# Designing a minibinder for a RelE/ParE family toxin

Our target is a type II toxin-antitoxin system RelE/ParE family toxin from Cyclobacteriaceae.

Target sequence: MIKSYTVIFNPQVYDDIKDSLAHYRKETKSEILGQRFLKAVRTNIKKLNKNPLNYQIRYRDIRFLEIVPFPHLAHFRVDEENKIVRVEAIIHPVQDPNKWHSKTSL

Starting binder: MKIIEVIKKVIEKFKKKGGEVDEENAPYALDYISENEDDDDIDFNDLMIYASLMFKNATEAEREEVAELLYELVQE

Every structure and every effect on binding that we discuss is computed, not measured.

## The third helix and the first acidic loop

We begin with Ile49Leu, in the binder's third helix, where isoleucine rests against the target's Phe9. If you make this edit, predicted binding stays about level with the starting binder, our reference for now. Leucine leans on the target's Tyr14 instead, apparently trading one greasy contact for another, and we leave it aside.

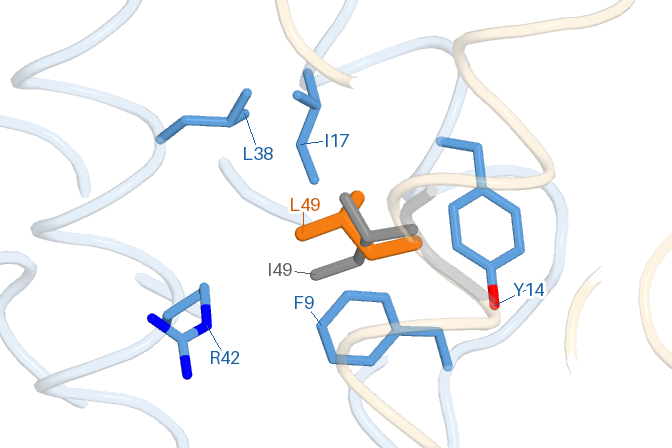
Ile49Leu near the target's Phe9, Tyr14 and Leu38, with the old side chain gray, the new one orange and target residues blue. In every panel, a dashed line is a polar contact in that particular model; the text counts only contacts that most of the models share.

Next come Asp22Glu and Asn45Tyr. The binder's Asp22, in a loop, forms a salt bridge with the target's Lys18, and its Asn45 hydrogen-bonds to the backbone of target Val7. This variant looks like a worse binder than the reference in the prediction. Tyrosine covers the target's Val7, Phe9 and Ile45, but Glu22 finds no steady partner. The added packing may not repay the lost polar bonds.

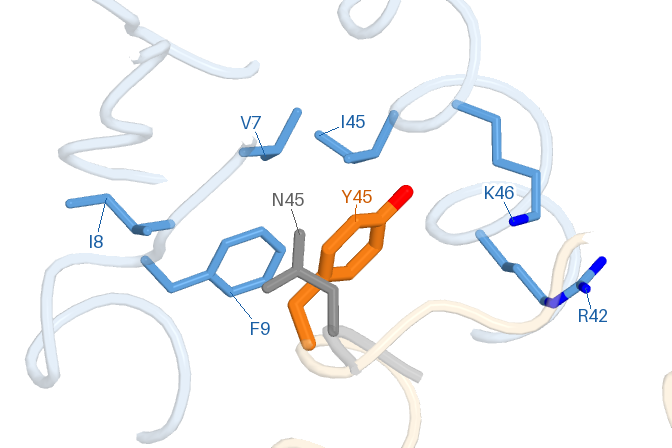
Asn45Tyr beside the target's Val7, Phe9 and Ile45.

Now take Asp22Ser, Glu35Gln and Ile49Trp. They replace the partners of target Lys18 and Phe9, plus a second-helix glutamate with no steady contact. Provided all three are present, the binder's hold is predicted to loosen sharply. No reliable docking emerges. Lost charge or an oversized tryptophan could be responsible, but we cannot separate them.

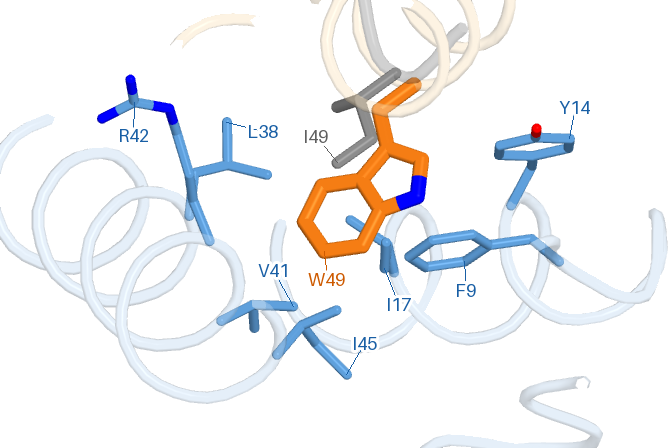
Ile49Trp among the target's Phe9, Tyr14, Ile17 and Leu38.

## The helical faces and the binder's own framework

This design pairs Tyr28Phe with Met48Arg. The binder's Tyr28, in the second helix, lies against the target's Leu21, Glu31, Gly34, Gln35 and Leu38 and hydrogen-bonds to its Arg25. Binder Met48 touches target Tyr14. If you make both edits, predicted binding goes up, and this becomes the reference. Phenylalanine keeps the ring's packing without the hydrogen bond, arginine still touches Tyr14, and binder Tyr32 gains contact with target Gln35 and Lys39. The hydroxyl seems dispensable, though either edit could supply the gain.

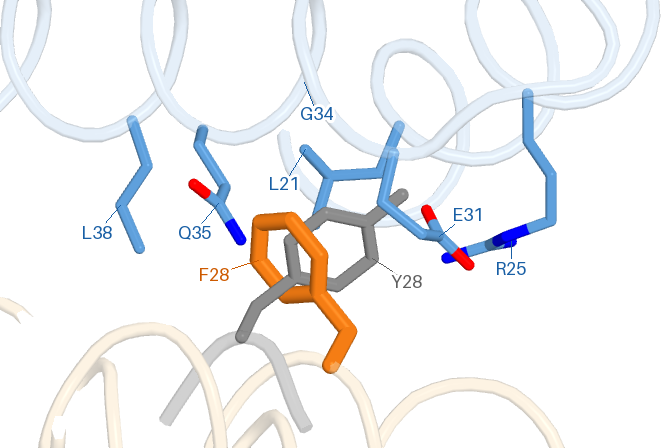
Tyr28Phe against the target's Leu21, Arg25, Gly34 and Leu38.

Ile7Val changes a residue in the binder's first helix that has no steady target contact. The variant looks like a better binder than the reference in the model, so we carry it forward. Valine makes no steady contact either, and binder Glu24 loses its salt bridge to target Arg25. The contacts do not explain this gain.

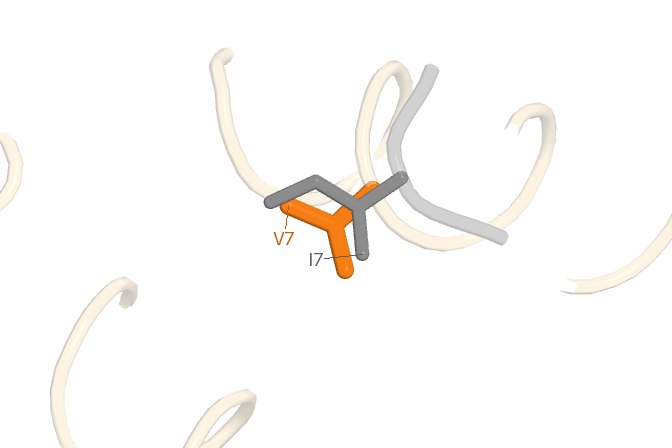
Ile7Val, with no target residue near enough to draw.

We turn to Ser52Thr and Arg63Leu. The binder's Ser52 touches target Tyr14 and bonds through its backbone to Lys18, while Arg63, in the binder's fourth helix, also meets Tyr14. With both edits present, predicted binding holds roughly steady, and the reference stays. Threonine packs against Tyr14 and Lys18, while leucine falls out of contact. Small gains and losses may cancel.

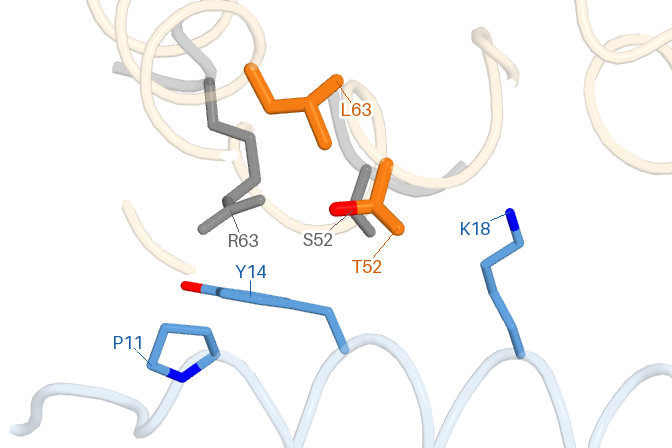
Ser52Thr and Arg63Leu near the target's Pro11, Tyr14 and Lys18.

Consider Phe28Tyr with Asp39Glu. The binder's ring occupies the patch around target Leu21 and Leu38, and its loop residue Asp39 pairs with target Arg42. If you make these edits, predicted binding goes down. Tyrosine keeps the packing and also touches target Arg25, but Glu39 loses the salt bridge. Glutamate has the same charge with a longer reach, so placement may matter here.

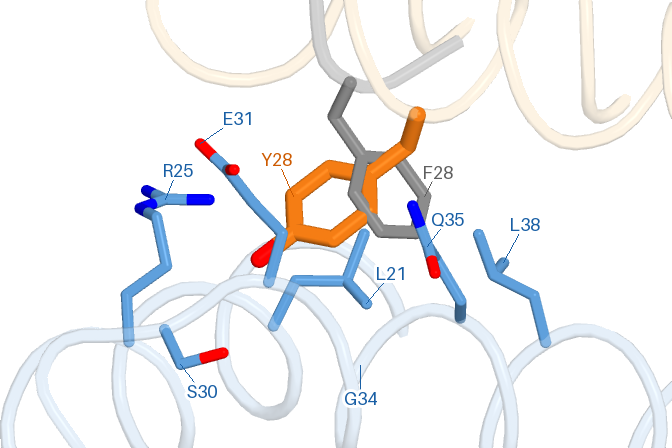
Phe28Tyr beside the target's Leu21, Arg25, Gln35 and Leu38.

Our next edits are Ile49Ala and Phe55Met. The binder's Ile49 now contacts target Phe9, Tyr14 and Ile17, and its Phe55, in a loop, makes a backbone hydrogen bond to Lys18. The variant looks like a better binder in the prediction and becomes the reference. Alanine only grazes Tyr14, and methionine preserves the backbone bond. Meanwhile, the binder's Glu24, Asp41 and Asp43 gain salt bridges to the target's Arg25, Arg42 and Lys46, respectively. Perhaps the binder settles in a way that suits these charges.

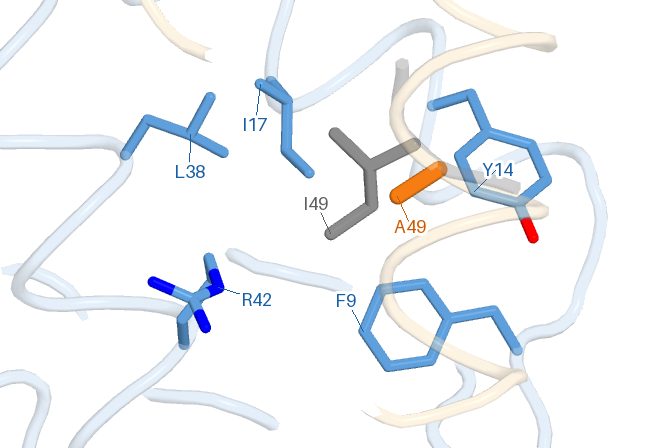
Ile49Ala near the target's Phe9, Tyr14 and Ile17.

## Around the target's Arg42

Here we combine Asn36Arg and Glu60Gln. The binder's Asn36, in the second helix, brushes target Lys39, and its Glu60, in the fourth, has no steady partner. Provided both edits are present, the predicted hold loosens greatly. Arg36 just reaches target Arg42 and Gln60 touches target Pro11, while binder Tyr32 loses its bond to Arg42 and some packing. Both edits make the binder less negative, which probably suits this basic surface poorly.

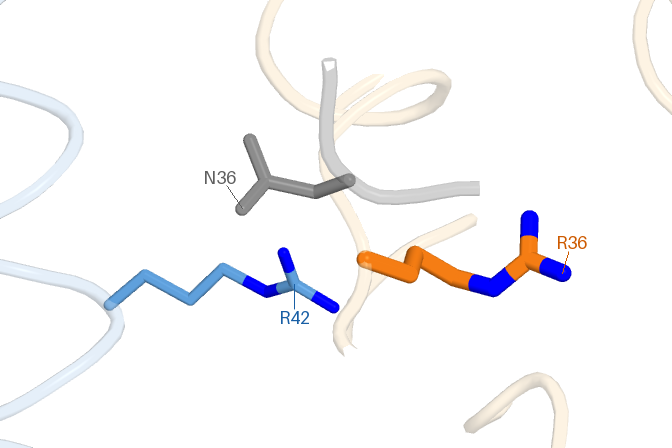
Asn36Arg near the target's Arg42, with the old binder laid onto the new pose.

Now comes Tyr32Leu with Asn45Leu. The binder's Tyr32 spans target Gln35, Leu38, Lys39 and Arg42 and hydrogen-bonds to that arginine. Its Asn45 lightly touches the target strand from Val7 to Phe9. If you make both edits, predicted binding falls steeply. Leu45 packs against Val7 and Phe9, but Leu32 reaches only Gln35 and Leu38, and binder Asp41 and Tyr50 also lose their bonds to Arg42. The network around that arginine seems to unravel.

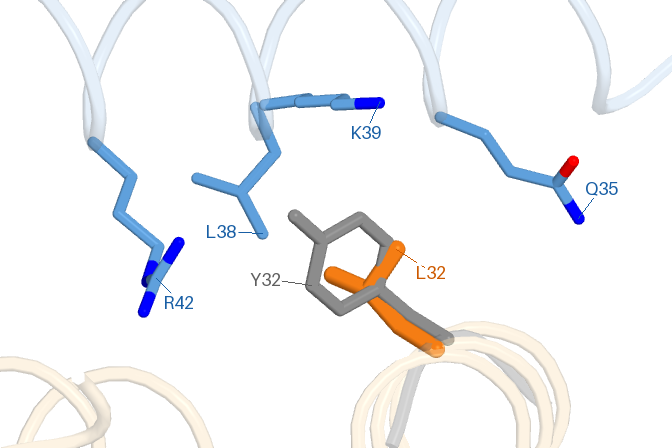
Tyr32Leu facing the target's Gln35, Leu38, Lys39 and Arg42.

Asp39Glu and Met55Phe alter the binder's salt bridge to target Arg42 and the residue whose backbone bonds to target Lys18. This variant looks like a far worse binder than the reference, with no dependable complex predicted. Earlier references accommodated Phe55, so suspicion leans toward Glu39, although neither edit is isolated.

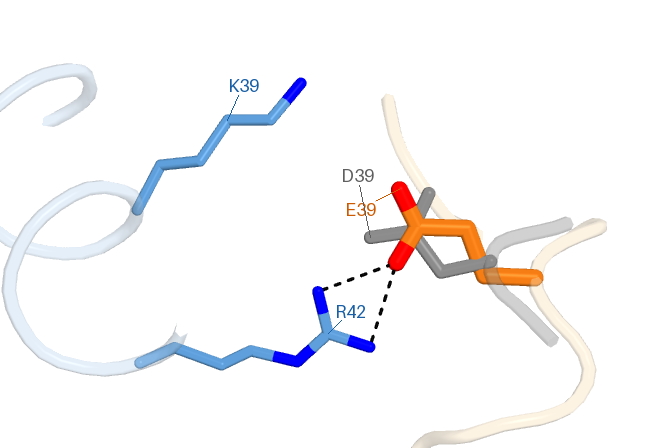
Asp39Glu near the target's Lys39 and Arg42.

## The aromatic contacts and their neighbors

We next try Phe28Leu and Leu53Gln. The binder's Phe28 covers the patch around target Leu21 and Gly34, and its Leu53, in the third helix, rests on target Lys18. With both edits present, the hold is expected to weaken severely. The model cannot place the binder with confidence. Losing a broad ring and making a greasy neighbor polar may remove too much nonpolar surface.

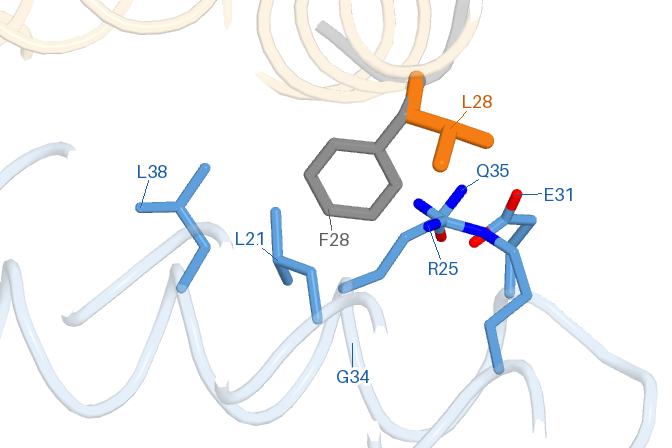
Phe28Leu near the target's Leu21, Gly34 and Leu38, with the variant laid onto the earlier design's pose.

Then we have Tyr32Phe and Asn36Arg, at the binder's tyrosine that bonds to target Arg42 and the asparagine that skims target Lys39. If you make this pair, predicted binding drops a long way, and the docking becomes uncertain. Phenylalanine lacks the bonding hydroxyl, and arginine brings positive charge toward positive charge. Either could contribute.

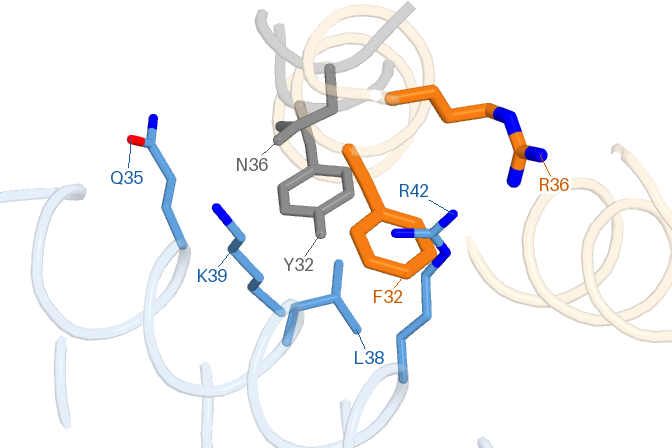
Tyr32Phe and Asn36Arg beside the target's Gln35, Lys39 and Arg42.

Glu24Gly and Asp39Gln edit two binder loops, whose acids pair with target Arg25 and Arg42, respectively. The variant looks far weaker than the reference in the prediction, which offers no trustworthy arrangement. Neither replacement can form a salt bridge, so the binder plausibly loses anchors at separate ends of this face.

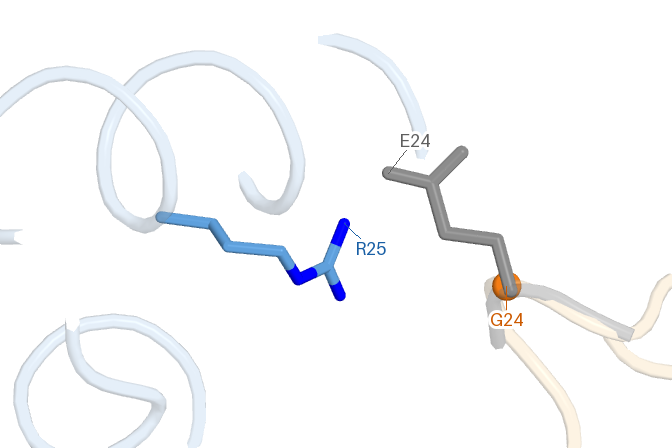
Glu24Gly near the target's Arg25, with the variant laid onto the earlier design's pose.

Now pair Asn25Tyr with Phe28Tyr. The binder's Asn25 hydrogen-bonds to target Arg25, one helical turn from Phe28 on the Leu21 patch. Provided both tyrosines are present, the modelled hold loosens a great deal. Tyr25 packs on target Lys18 and Leu21 and bonds to the Lys18 backbone, while Tyr28 keeps the ring's contacts. However, binder Tyr32 loses its hydrogen bond to target Arg42, and binder Asp41 its salt bridge. Extra bulk may shift the binder at a cost elsewhere.

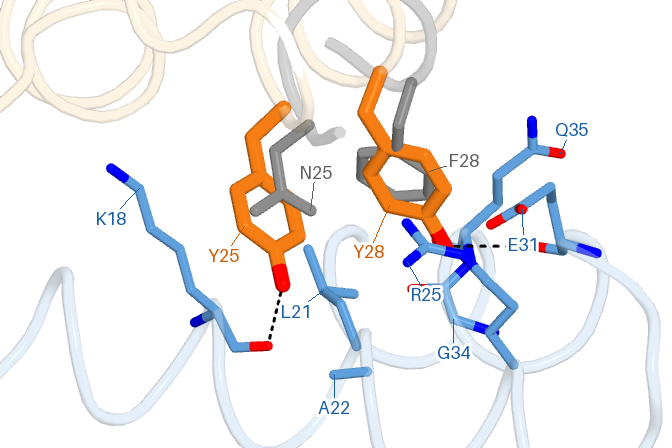
Asn25Tyr and Phe28Tyr near the target's Lys18, Leu21 and Arg25.

## Along the third helix

This design carries Asn45Val and Leu53Glu. The binder's Asn45 skims the target strand around Phe9, and its Leu53 lies against target Lys18. If you make these edits, predicted binding plunges, with no convincing complex. An acid beside lysine sounds attractive, but this position may need to cover the lysine's hydrocarbon stem. Valine, less comfortable in helices, could also contribute.

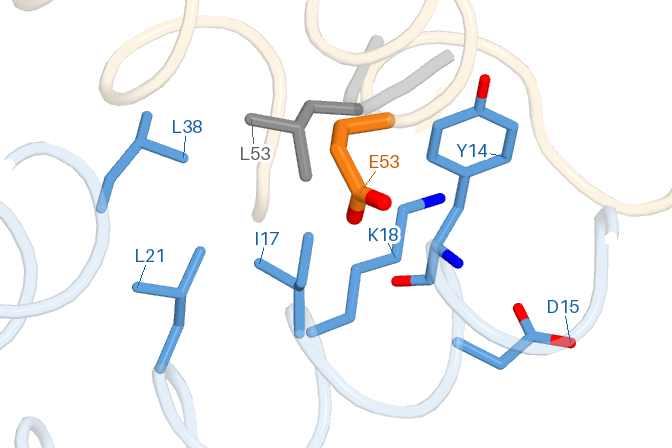
Leu53Glu near the target's Lys18, Leu21 and Leu38, with the variant laid onto the earlier design's pose.

Next are Val6Ile, Asp31Gly and Ala49Leu. The binder's Val6 has no steady target contact, its Asp31 grazes target Gln35, and its Ala49 just meets target Tyr14. The variant looks like a better binder in the model and becomes our reference. Ile6 and Gly31 make no steady contacts, but Leu49 reaches target Phe9, Tyr14 and Leu38, and binder Leu53 regains Leu38. Filling this hydrophobic patch is a plausible explanation. Still, leucine was no better than isoleucine earlier, and three edits share the credit.

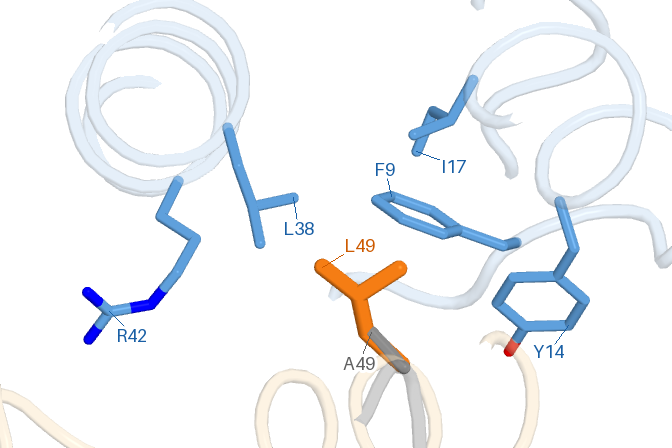
Ala49Leu among the target's Phe9, Tyr14 and Leu38.

Leu53Trp comes alone, replacing a binder leucine that touches target Lys18 and Leu38. Provided tryptophan is present, the predicted hold loosens dramatically. It packs on target Leu21 and Leu38, while binder Phe28 loses target Leu21, Gly34 and Gln35. The large ring appears to crowd its neighbor out of place.

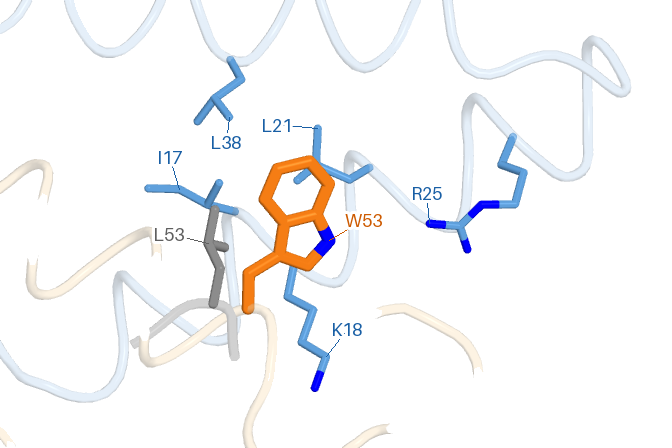
Leu53Trp among the target's Lys18, Leu21 and Leu38.

Take Leu49Met with Arg63Ile. The binder's Leu49 contacts target Phe9, Tyr14 and Leu38, and its Arg63 now rests on target Pro11. If you make both edits, predicted binding goes far down. Methionine touches Tyr14 and Ile17, giving up Phe9 and Leu38, and Ile63 has no steady contact. Binder Asn25 and Tyr50 also lose hydrogen bonds to target arginines. Since alanine was tolerated at 49, a wider shift seems likelier than lost local packing alone.

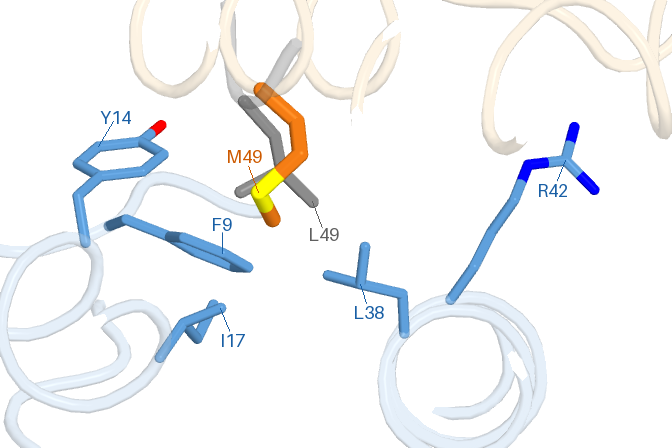
Leu49Met near the target's Phe9, Tyr14, Ile17 and Leu38.

## What this target wants

The best design overall carries Val6Ile, Ile7Val, Tyr28Phe, Asp31Gly, Met48Arg, Ile49Leu and Phe55Met. It is predicted to bind far better than the starting binder, with a confidently modelled interface.

Final binder: MKIIEIVKKVIEKFKKKGGEVDEENAPFALGYISENEDDDDIDFNDLRLYASLMMKNATEAEREEVAELLYELVQE

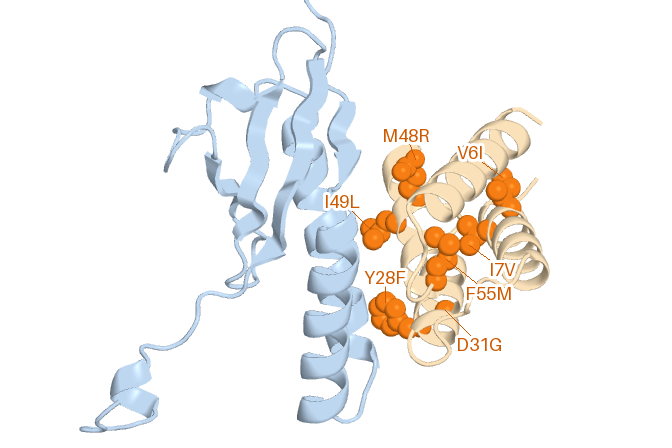
The final complex, with the target pale blue, the binder pale orange and side chains that differ from the start as orange spheres.

The predictions favor a well-fitted hydrophobic center. On the binder, that means phenylalanine at 28 over the target's Leu21, Gly34 and Leu38, and leucine at 53 against its Lys18 and Leu38. Binder position 49 accepts alanine, isoleucine or leucine, with leucine bridging target Phe9, Tyr14 and Leu38 in the best design.

Around that center, they favor acids facing the target's basic residues. Binder Asp22 meets Lys18, Glu24 meets Arg25, Asp39 and Asp46 meet Arg42, and Asp43 and Asp46 meet Lys46. The binder's Tyr32 and Tyr50 add hydrogen bonds to Arg42, its Asn25 bonds to Arg25, and its backbone at 52 and 55 holds Lys18.

The predictions discourage tryptophan at binder position 53 most directly. Other warnings come from combined edits and are less certain: avoid replacing the binder's Asp22, Asp39, Tyr32 or Asn45, placing arginine at 36, or making 53 polar. Extra local packing is not favored when it disturbs the Phe28 ring or the bonds around the target's Arg42.